# Designing a minibinder for a Nocardia phosphatase family protein

The target is a histidine phosphatase family protein from Nocardia testacea.

Target sequence: MIMIRHGATGDHARDDIQGPGGGPGLSPRGYRQALGVANRLVIGQEAISAVYSTPLTSAVQTARLIATALHLPLSYDLPAPDRTSHPDSVEPRSAEVRQMGECLERIIERHPGETVILVCHRASIIAAELYFRPAPLESATGAVDHAGITEWECVPVENPEPRLRRWQRLRHNDIAHRMFDALGE

Starting binder: SLEAELRRLRREYRRLDEIIREIEQRAKELGDKSPEVQRRYKYYFDLYIEVTEKILAVLAEIIAERRRQ

Backbone model:
Amino acid sequence: MIMIRHGATGDHARDDIQGPGGGPGLSPRGYRQALGVANRLVIGQEAISAVYSTPLTSAVQTARLIATALHLPLSYDLPAPDRTSHPDSVEPRSAEVRQMGECLERIIERHPGETVILVCHRASIIAAELYFRPAPLESATGAVDHAGITEWECVPVENPEPRLRRWQRLRHNDIAHRMFDALGE
Amino acid sequence: SLEAELRRLRREYRRLDEIIREIEQRAKELGDKSPEVQRRYKYYFDLYIEVTEKILAVLAEIIAERRRQ
């Protein structure tokens, strides 16, 4: 699964597309970031089956660009993070971790052997990290930048003893597409 | 052809991106955003959105054709 943080919000936010959960839209800079990740996914020729988004406006606007570019179905089934938390919270609450984990499991079961895109928030990506790797993450989380890619793979378990689903992080906060012109060179 | 259309749209995209970056650089240098700068920025950014959405639509069609082959 490929998790993408929505593009930046802020001044001059795009207001022509609203998410059903509300919230601020993409700034012009955020739009450029979303465009960059969408183009990178097209160029990479990734075999992707669906796009999932939270219902918040910035995630919806980012997800629409990606889903359109890849000609994929889009749904708004991801849980929105608790908006009552301060913006710089590095740890989602246990209930948010469980809610995200349950949602991820439903999505995985819908897409056996397939890759999906999840457009979400900083708290969503941290929640997934805590769910997949329950060990303390205070030193391992690192940055989660706008339009950054964090990718997880479900690895088959060879040992028959405990049949535990294993997750391997293939990349974290990959922002290579932000360092170049989104549709140029 | 779709490839020819994509090339034309990318030329327009590059032109608009250059204009927008010039506006952003000038606004940064002045340390303030005048109403004229904001109006010019929005005008070109709206055109930029239109062109980039067309590019994505053409890319979507190219991908759909590849999947049918």

All structures and outcomes here are computed predictions, with no experiment behind them.

## Around target Pro28 and Arg32

Step 1. Could I20V, R21Q and Y41I give the binder a tighter hold? In the starting design, the first parent, Ile20 grazes target Arg32, Arg21 sits near that same positive side chain, and Tyr41 rests on target Pro28.

Result: No, the predicted hold is looser. Val20 reaches target Pro28 and Ile41 moves to target His12. Binder Glu24 loses its salt bridge to target Arg32, and Thr52 its hydrogen bond to target Tyr31, which may outweigh any relief from repulsion.

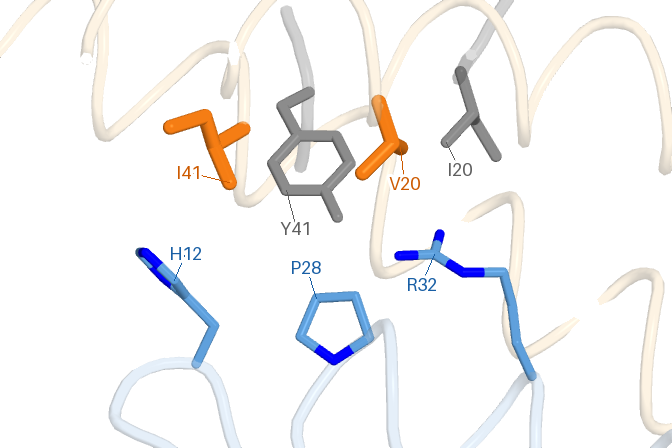
Y41I and I20V near target His12, Pro28 and Arg32, with old side chains gray, new ones orange and target residues blue. Throughout, dashed lines are the polar contacts of just the one model drawn; the description keeps to bonds found in a majority of the models.

Step 2. Do Y13W, R21K and F45E help or harm binding? Binder Tyr13 hydrogen-bonds to target Asp181 and the Leu183 backbone, Arg21 neighbors target Arg32, and Phe45 lies against target Pro28 and Tyr31.

Result: They harm predicted binding greatly, and no reliable pose emerges. A plausible cause is placing a charge where a ring covered a largely nonpolar surface.

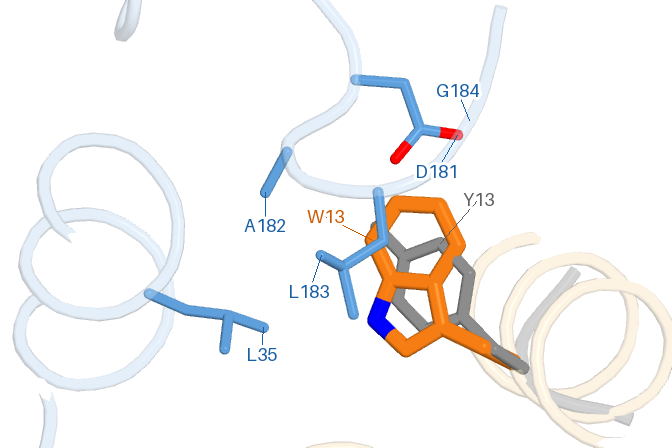
Y13W, overlaid on the parent's pose, near target Leu35, Asp181 and Leu183.

Step 3. Is the R10E, Y13F, F45V variant predicted to bind more strongly? Binder Arg10 skims target Asn39 and Leu183, Tyr13 bonds to target Asp181 and Leu183, and Phe45 covers target Pro28 and Tyr31.

Result: No, it is predicted to bind more weakly, in a shifted pose. Glu10 finds no lasting partner, Phe13 meets target Arg32 and Leu35, and Val45 keeps only target Pro28. The missing hydroxyl at 13 and reduced bulk at 45 may both contribute.

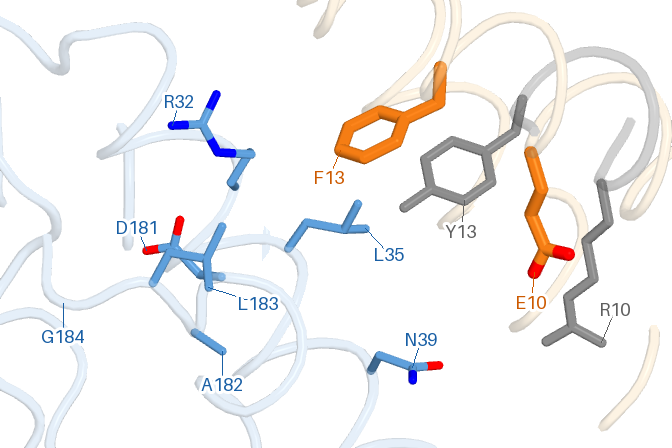
Y13F and R10E near target Arg32, Leu35, Asn39 and Leu183.

## Target Leu183 and the stretch from Leu65 to His71

Step 4. Could R10K, L59M and A60G tighten the hold? The old contacts are all light: Arg10 with target Asn39 and Leu183, Leu59 with target Asn39 and Val42, and Ala60 with target Thr68 and Ala69.

Result: Yes, the modelled hold is tighter, and this becomes the parent. Lys10 lies along target Leu183 and pairs with target Glu185, while Met59 and Gly60 make only faint contact. Binder Ala64 now meets target His71, and Arg67 hydrogen-bonds to the target backbone at Leu70 and His71. Glycine may let the helix approach more closely, though no replacement is tested alone.

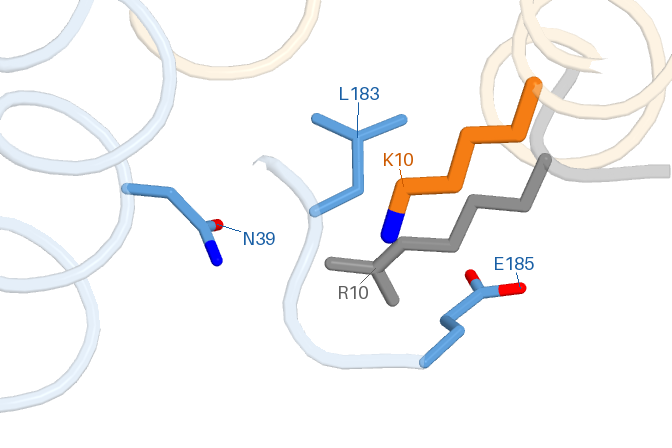
R10K near target Asn39, Leu183 and Glu185.

Step 5. Do F45S, G60S and I63M help or harm? Binder Phe45 now spans target His12 to Arg14, Ser27, Pro28 and Tyr31. Gly60 brushes target Thr68, Ala69 and His71, and Ile63 sits against target Val42 and Leu70.

Result: They do great harm to predicted binding, leaving no dependable pose. Serine is probably too small and polar to replace Phe45, although the other replacements may share the blame.

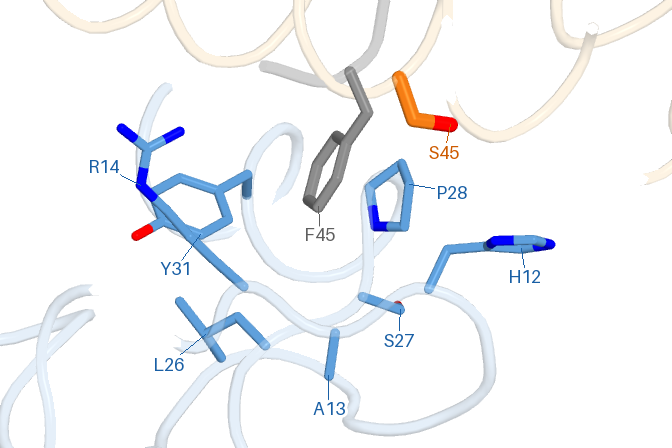
F45S near target His12, Arg14, Pro28 and Tyr31.

Step 6. Is the L56I variant predicted to bind more strongly? Leu56, on binder helix 2, contacts target Leu35, Leu65, Thr68 and Ala69.

Result: Yes, predicted binding is stronger, and L56I is carried forward. Ile56 gives up target Leu35 but keeps the rest. Binder Arg14 gains a salt bridge to target Asp181, Arg21 meets target Arg32, and Met59 settles onto target Ala69. Branching nearer the backbone may seat the helices better.

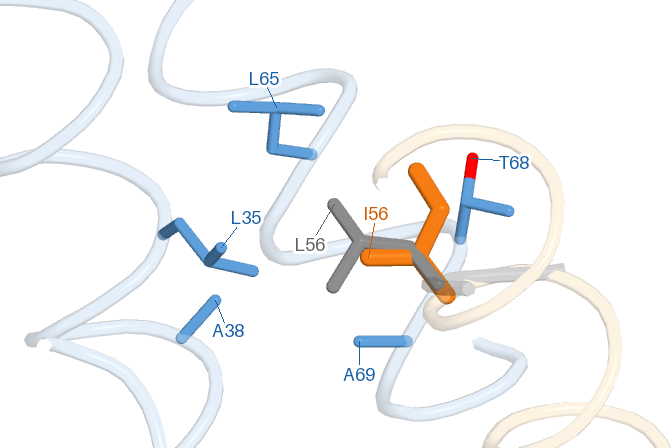
L56I near target Leu35, Leu65, Thr68 and Ala69.

Step 7. Could I20V alone tighten the hold? Ile20, on binder helix 1, only grazes target Arg32.

Result: No, the computed hold stays similar, and the parent stands. Valine makes the same glancing contact, so the lost methyl group seems to matter little.

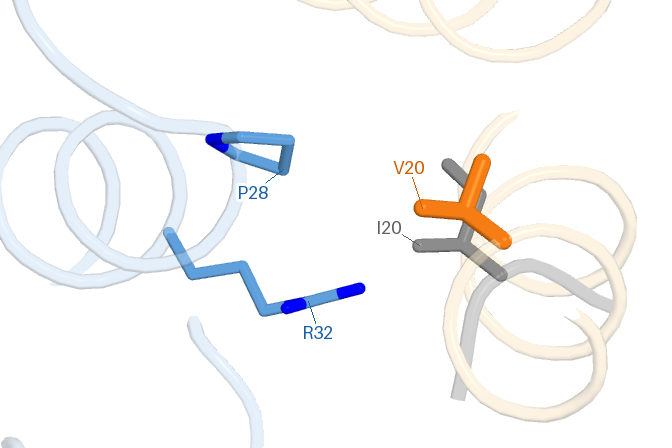
I20V near target Pro28 and Arg32.

Step 8. Do E24R, I56S and R67Q help or harm? Binder Glu24 pairs with target Arg32, Ile56 covers target Leu65, Thr68 and Ala69, and Arg67 bonds to the target backbone at Leu70 and His71.

Result: They severely harm expected binding, and the binder cannot be placed with confidence. Charge reversal beside target Arg32, lost nonpolar contact at 56 and shorter reach at 67 could each contribute.

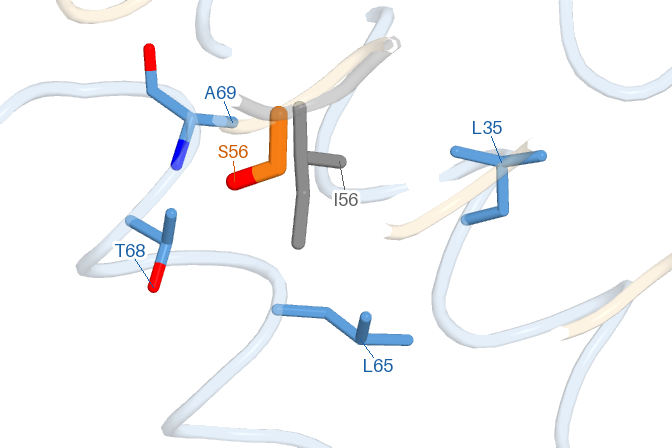
I56S, overlaid on the parent's pose, near target Leu65, Thr68 and Ala69.

## The contact face of binder helix 2

Step 9. Is the Q38M, F45E, I56L variant predicted to bind more strongly? Binder Gln38 hydrogen-bonds to target His12, Phe45 covers target Ser27, Pro28 and Tyr31, and Ile56 meets target Leu65, Thr68 and Ala69.

Result: No, predicted binding is far weaker, in a different pose. Met38 skims target Leu183, Glu45 pairs with target Arg32, and Leu56 moves to target Ala38, Asn39 and Val42. Leucine at 56 suited the original pose earlier, so glutamate at 45 is the likelier culprit.

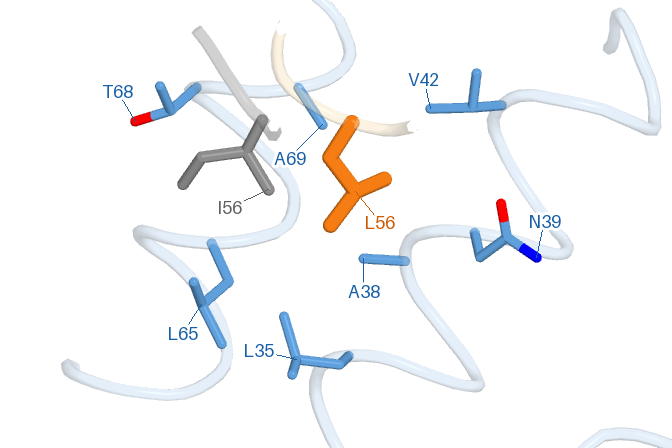
I56L with target Ala38, Asn39, Val42, Leu65, Thr68 and Ala69.

Step 10. Could Y13W, I56V and A57E tighten the hold? Binder Tyr13 now rests on target Leu35, Ala182 and Leu183, and Ile56 on target Leu65, Thr68 and Ala69. Ala57 just reaches target Thr68.

Result: Yes, the predicted hold is tighter, giving a new parent. Trp13 spans target Arg32, Leu35 and Leu183, Val56 keeps isoleucine's partners, and Glu57 leans on target Thr68. Binder Ile20 gains target Pro28, while Glu24 loses its salt bridge. Broader contact may explain the gain, and tryptophan now looks an unlikely sole cause of the loss in step 2.

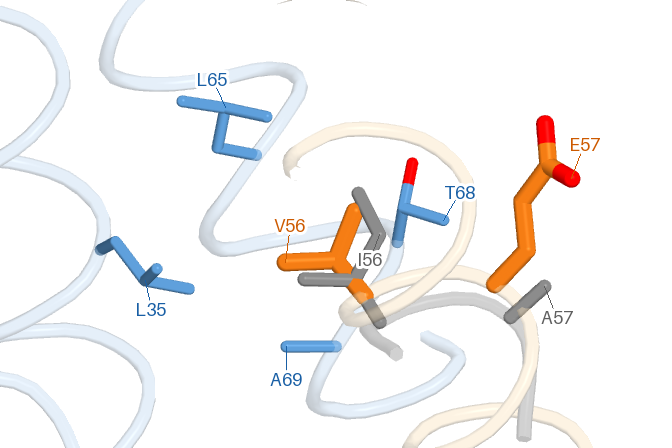
I56V and A57E near target Leu65, Thr68 and Ala69.

Step 11. Does F45M help or harm? Binder Phe45 lies against target His12, Ser27, Pro28 and Tyr31.

Result: Neither, really, in the prediction, so Phe45 stays. Methionine reaches the same residues, though binder Tyr48 loses target Tyr31. A long, flexible nonpolar chain can apparently stand in for the ring.

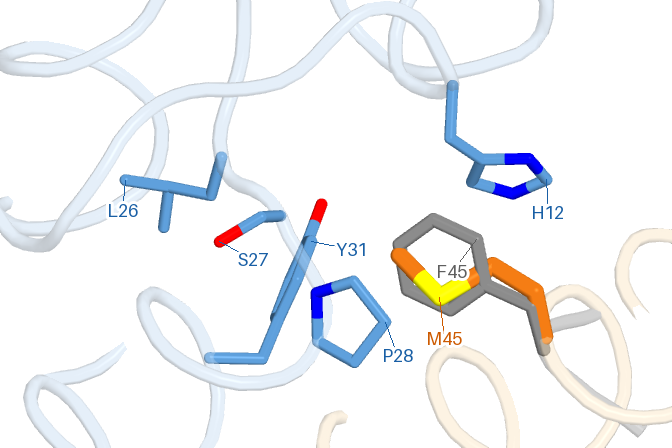
F45M near target His12, Ser27, Pro28 and Tyr31.

Step 12. Is the D46L, V56D, A64G variant predicted to bind more strongly? Binder Asp46 brushes target His12 and Arg14, Val56 covers target Leu65, Thr68 and Ala69, and Ala64 meets target His71.

Result: No, predicted binding is far weaker, with no trustworthy pose. Burying aspartate against a mostly nonpolar patch is the likeliest cost, since it must shed water without gaining a charged partner.

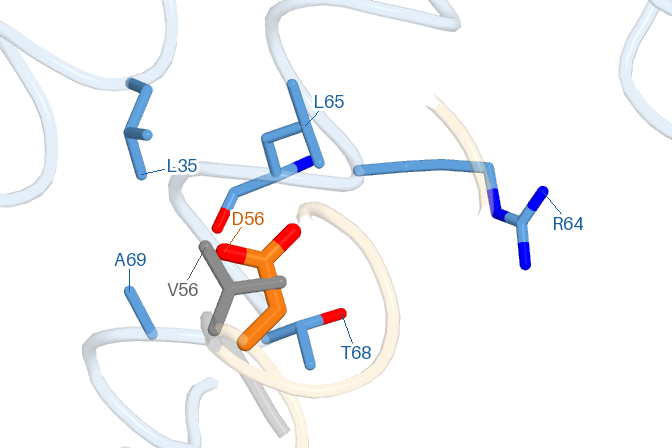
V56D, overlaid on the parent's pose, near target Leu65, Thr68 and Ala69.

Step 13. Could Y41L, F45L and G60A tighten the hold? Binder Tyr41 rests on target Pro28, Phe45 covers target His12, Ser27, Pro28 and Tyr31, and Gly60 shares a backbone hydrogen bond with target Ala69.

Result: No, the modelled hold is much looser. Leu41 turns to target His12, and Leu45 meets only target Arg14 and Pro28. Ala60 loses the backbone bond, and binder Glu57, Ala64 and Arg67 lose contacts with target Thr68, His71 and Leu70, respectively. The added methyl may push this end away, and leucine may fit position 45 less well than methionine.

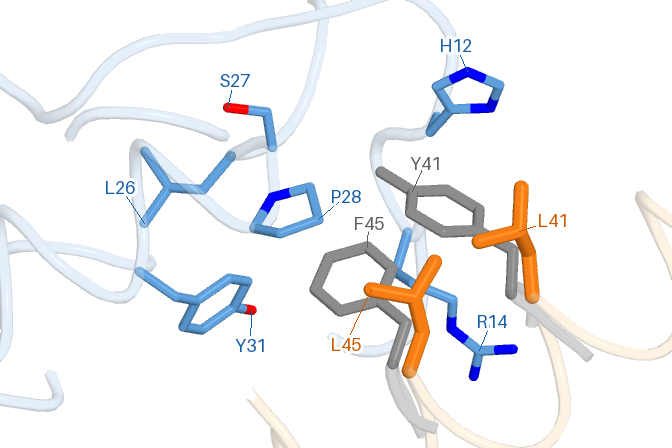
F45L and Y41L near target His12, Arg14, Pro28 and Tyr31.

## The polar rim

Step 14. Do D17W, Y41V and K42Y help or harm? Binder Asp17 forms a salt bridge with target Arg32, Tyr41 contacts target Pro28, and Lys42 grazes target His12.

Result: Neither, as computed binding is similar, and the parent stays. Trp17 covers target Pro28, Arg29 and Arg32, Val41 and Tyr42 meet target His12, and Asp46 pairs with target Arg14. These gains may merely offset losses, including Asp17's salt bridge and Tyr48's contact with target Pro28.

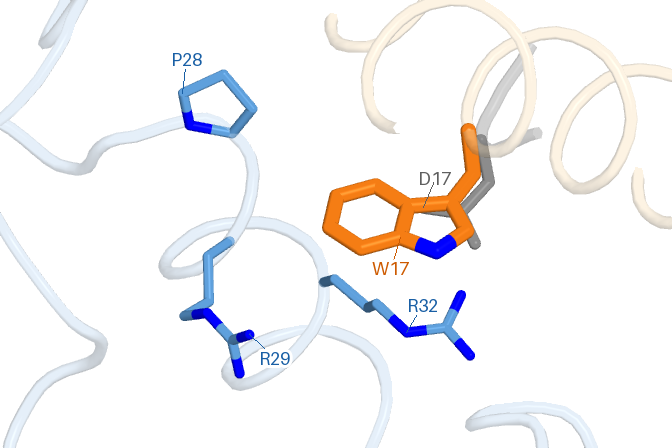
D17W near target Pro28, Arg29 and Arg32.

Step 15. Is the E53D variant predicted to bind more strongly? Binder Glu53 makes faint contact with target Ile17 and Leu65.

Result: No, predicted binding is comparable, and Glu53 is kept. Asp53 gains a salt bridge to target Arg64, but such pairs may add little where water competes.

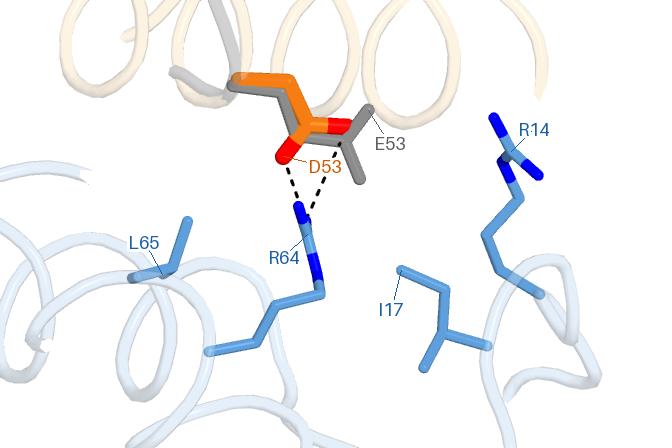
E53D near target Ile17, Arg64 and Leu65.

Step 16. Could E50N, E57R and A64G tighten the hold? Binder Glu50 skims target Arg14, Glu57 leans on target Thr68, and Ala64 meets target His71.

Result: No, the predicted hold stays similar, so the parent remains. Asn50 hydrogen-bonds to target Arg14 and Ile63 gains target His71, perhaps balancing the fainter contacts of Arg57 and Gly64.

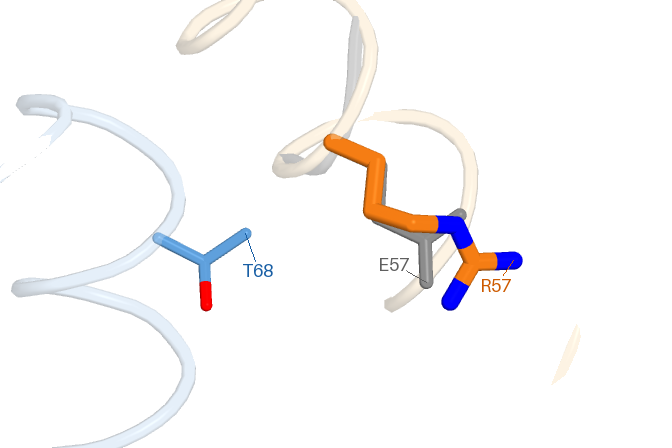
E57R beside target Thr68.

## The whole interface

The best design comes from step 10 and is predicted to bind far better than the start, in a confident pose. It carries R10K, Y13W, L56V, A57E, L59M and A60G.

Final binder: SLEAELRRLKREWRRLDEIIREIEQRAKELGDKSPEVQRRYKYYFDLYIEVTEKIVEVMGEIIAERRRQ

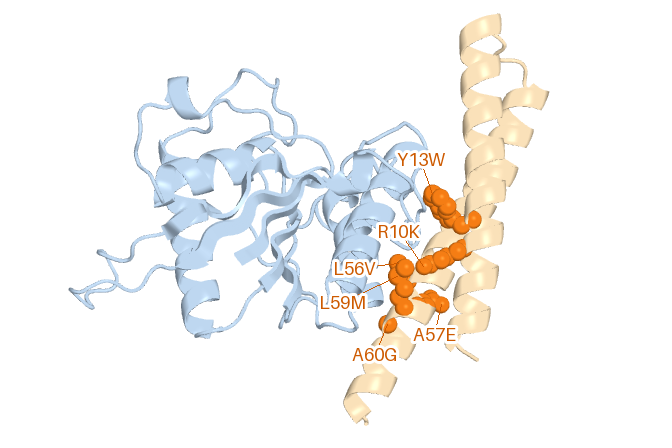
The final complex, with the target pale blue, the binder pale orange and side chains that differ from the start as orange spheres.

The predictions favor a nonpolar stripe along binder helix 2. It has phenylalanine or methionine at 45, with Tyr48 nearby, over target Pro28 and Tyr31, and isoleucine or valine at 56 against target Leu65, Thr68 and Ala69. Farther along, Gly60 appears to allow a close approach, with Ile63 on target Val42 and Leu70 and Arg67 bonding to the target backbone.

On helix 1, the favored design sets Lys10 and Trp13 against target Leu183, binder Arg14 against target Asp181 and Glu185, and Asp17 against target Arg32. Binder positions 50, 53 and 57 seem to tolerate other polar side chains.

The predictions argue against serine or acidic residues at 45 and 56, valine or leucine at 45, and enlarging Gly60, although each of these warnings rests on combined replacements.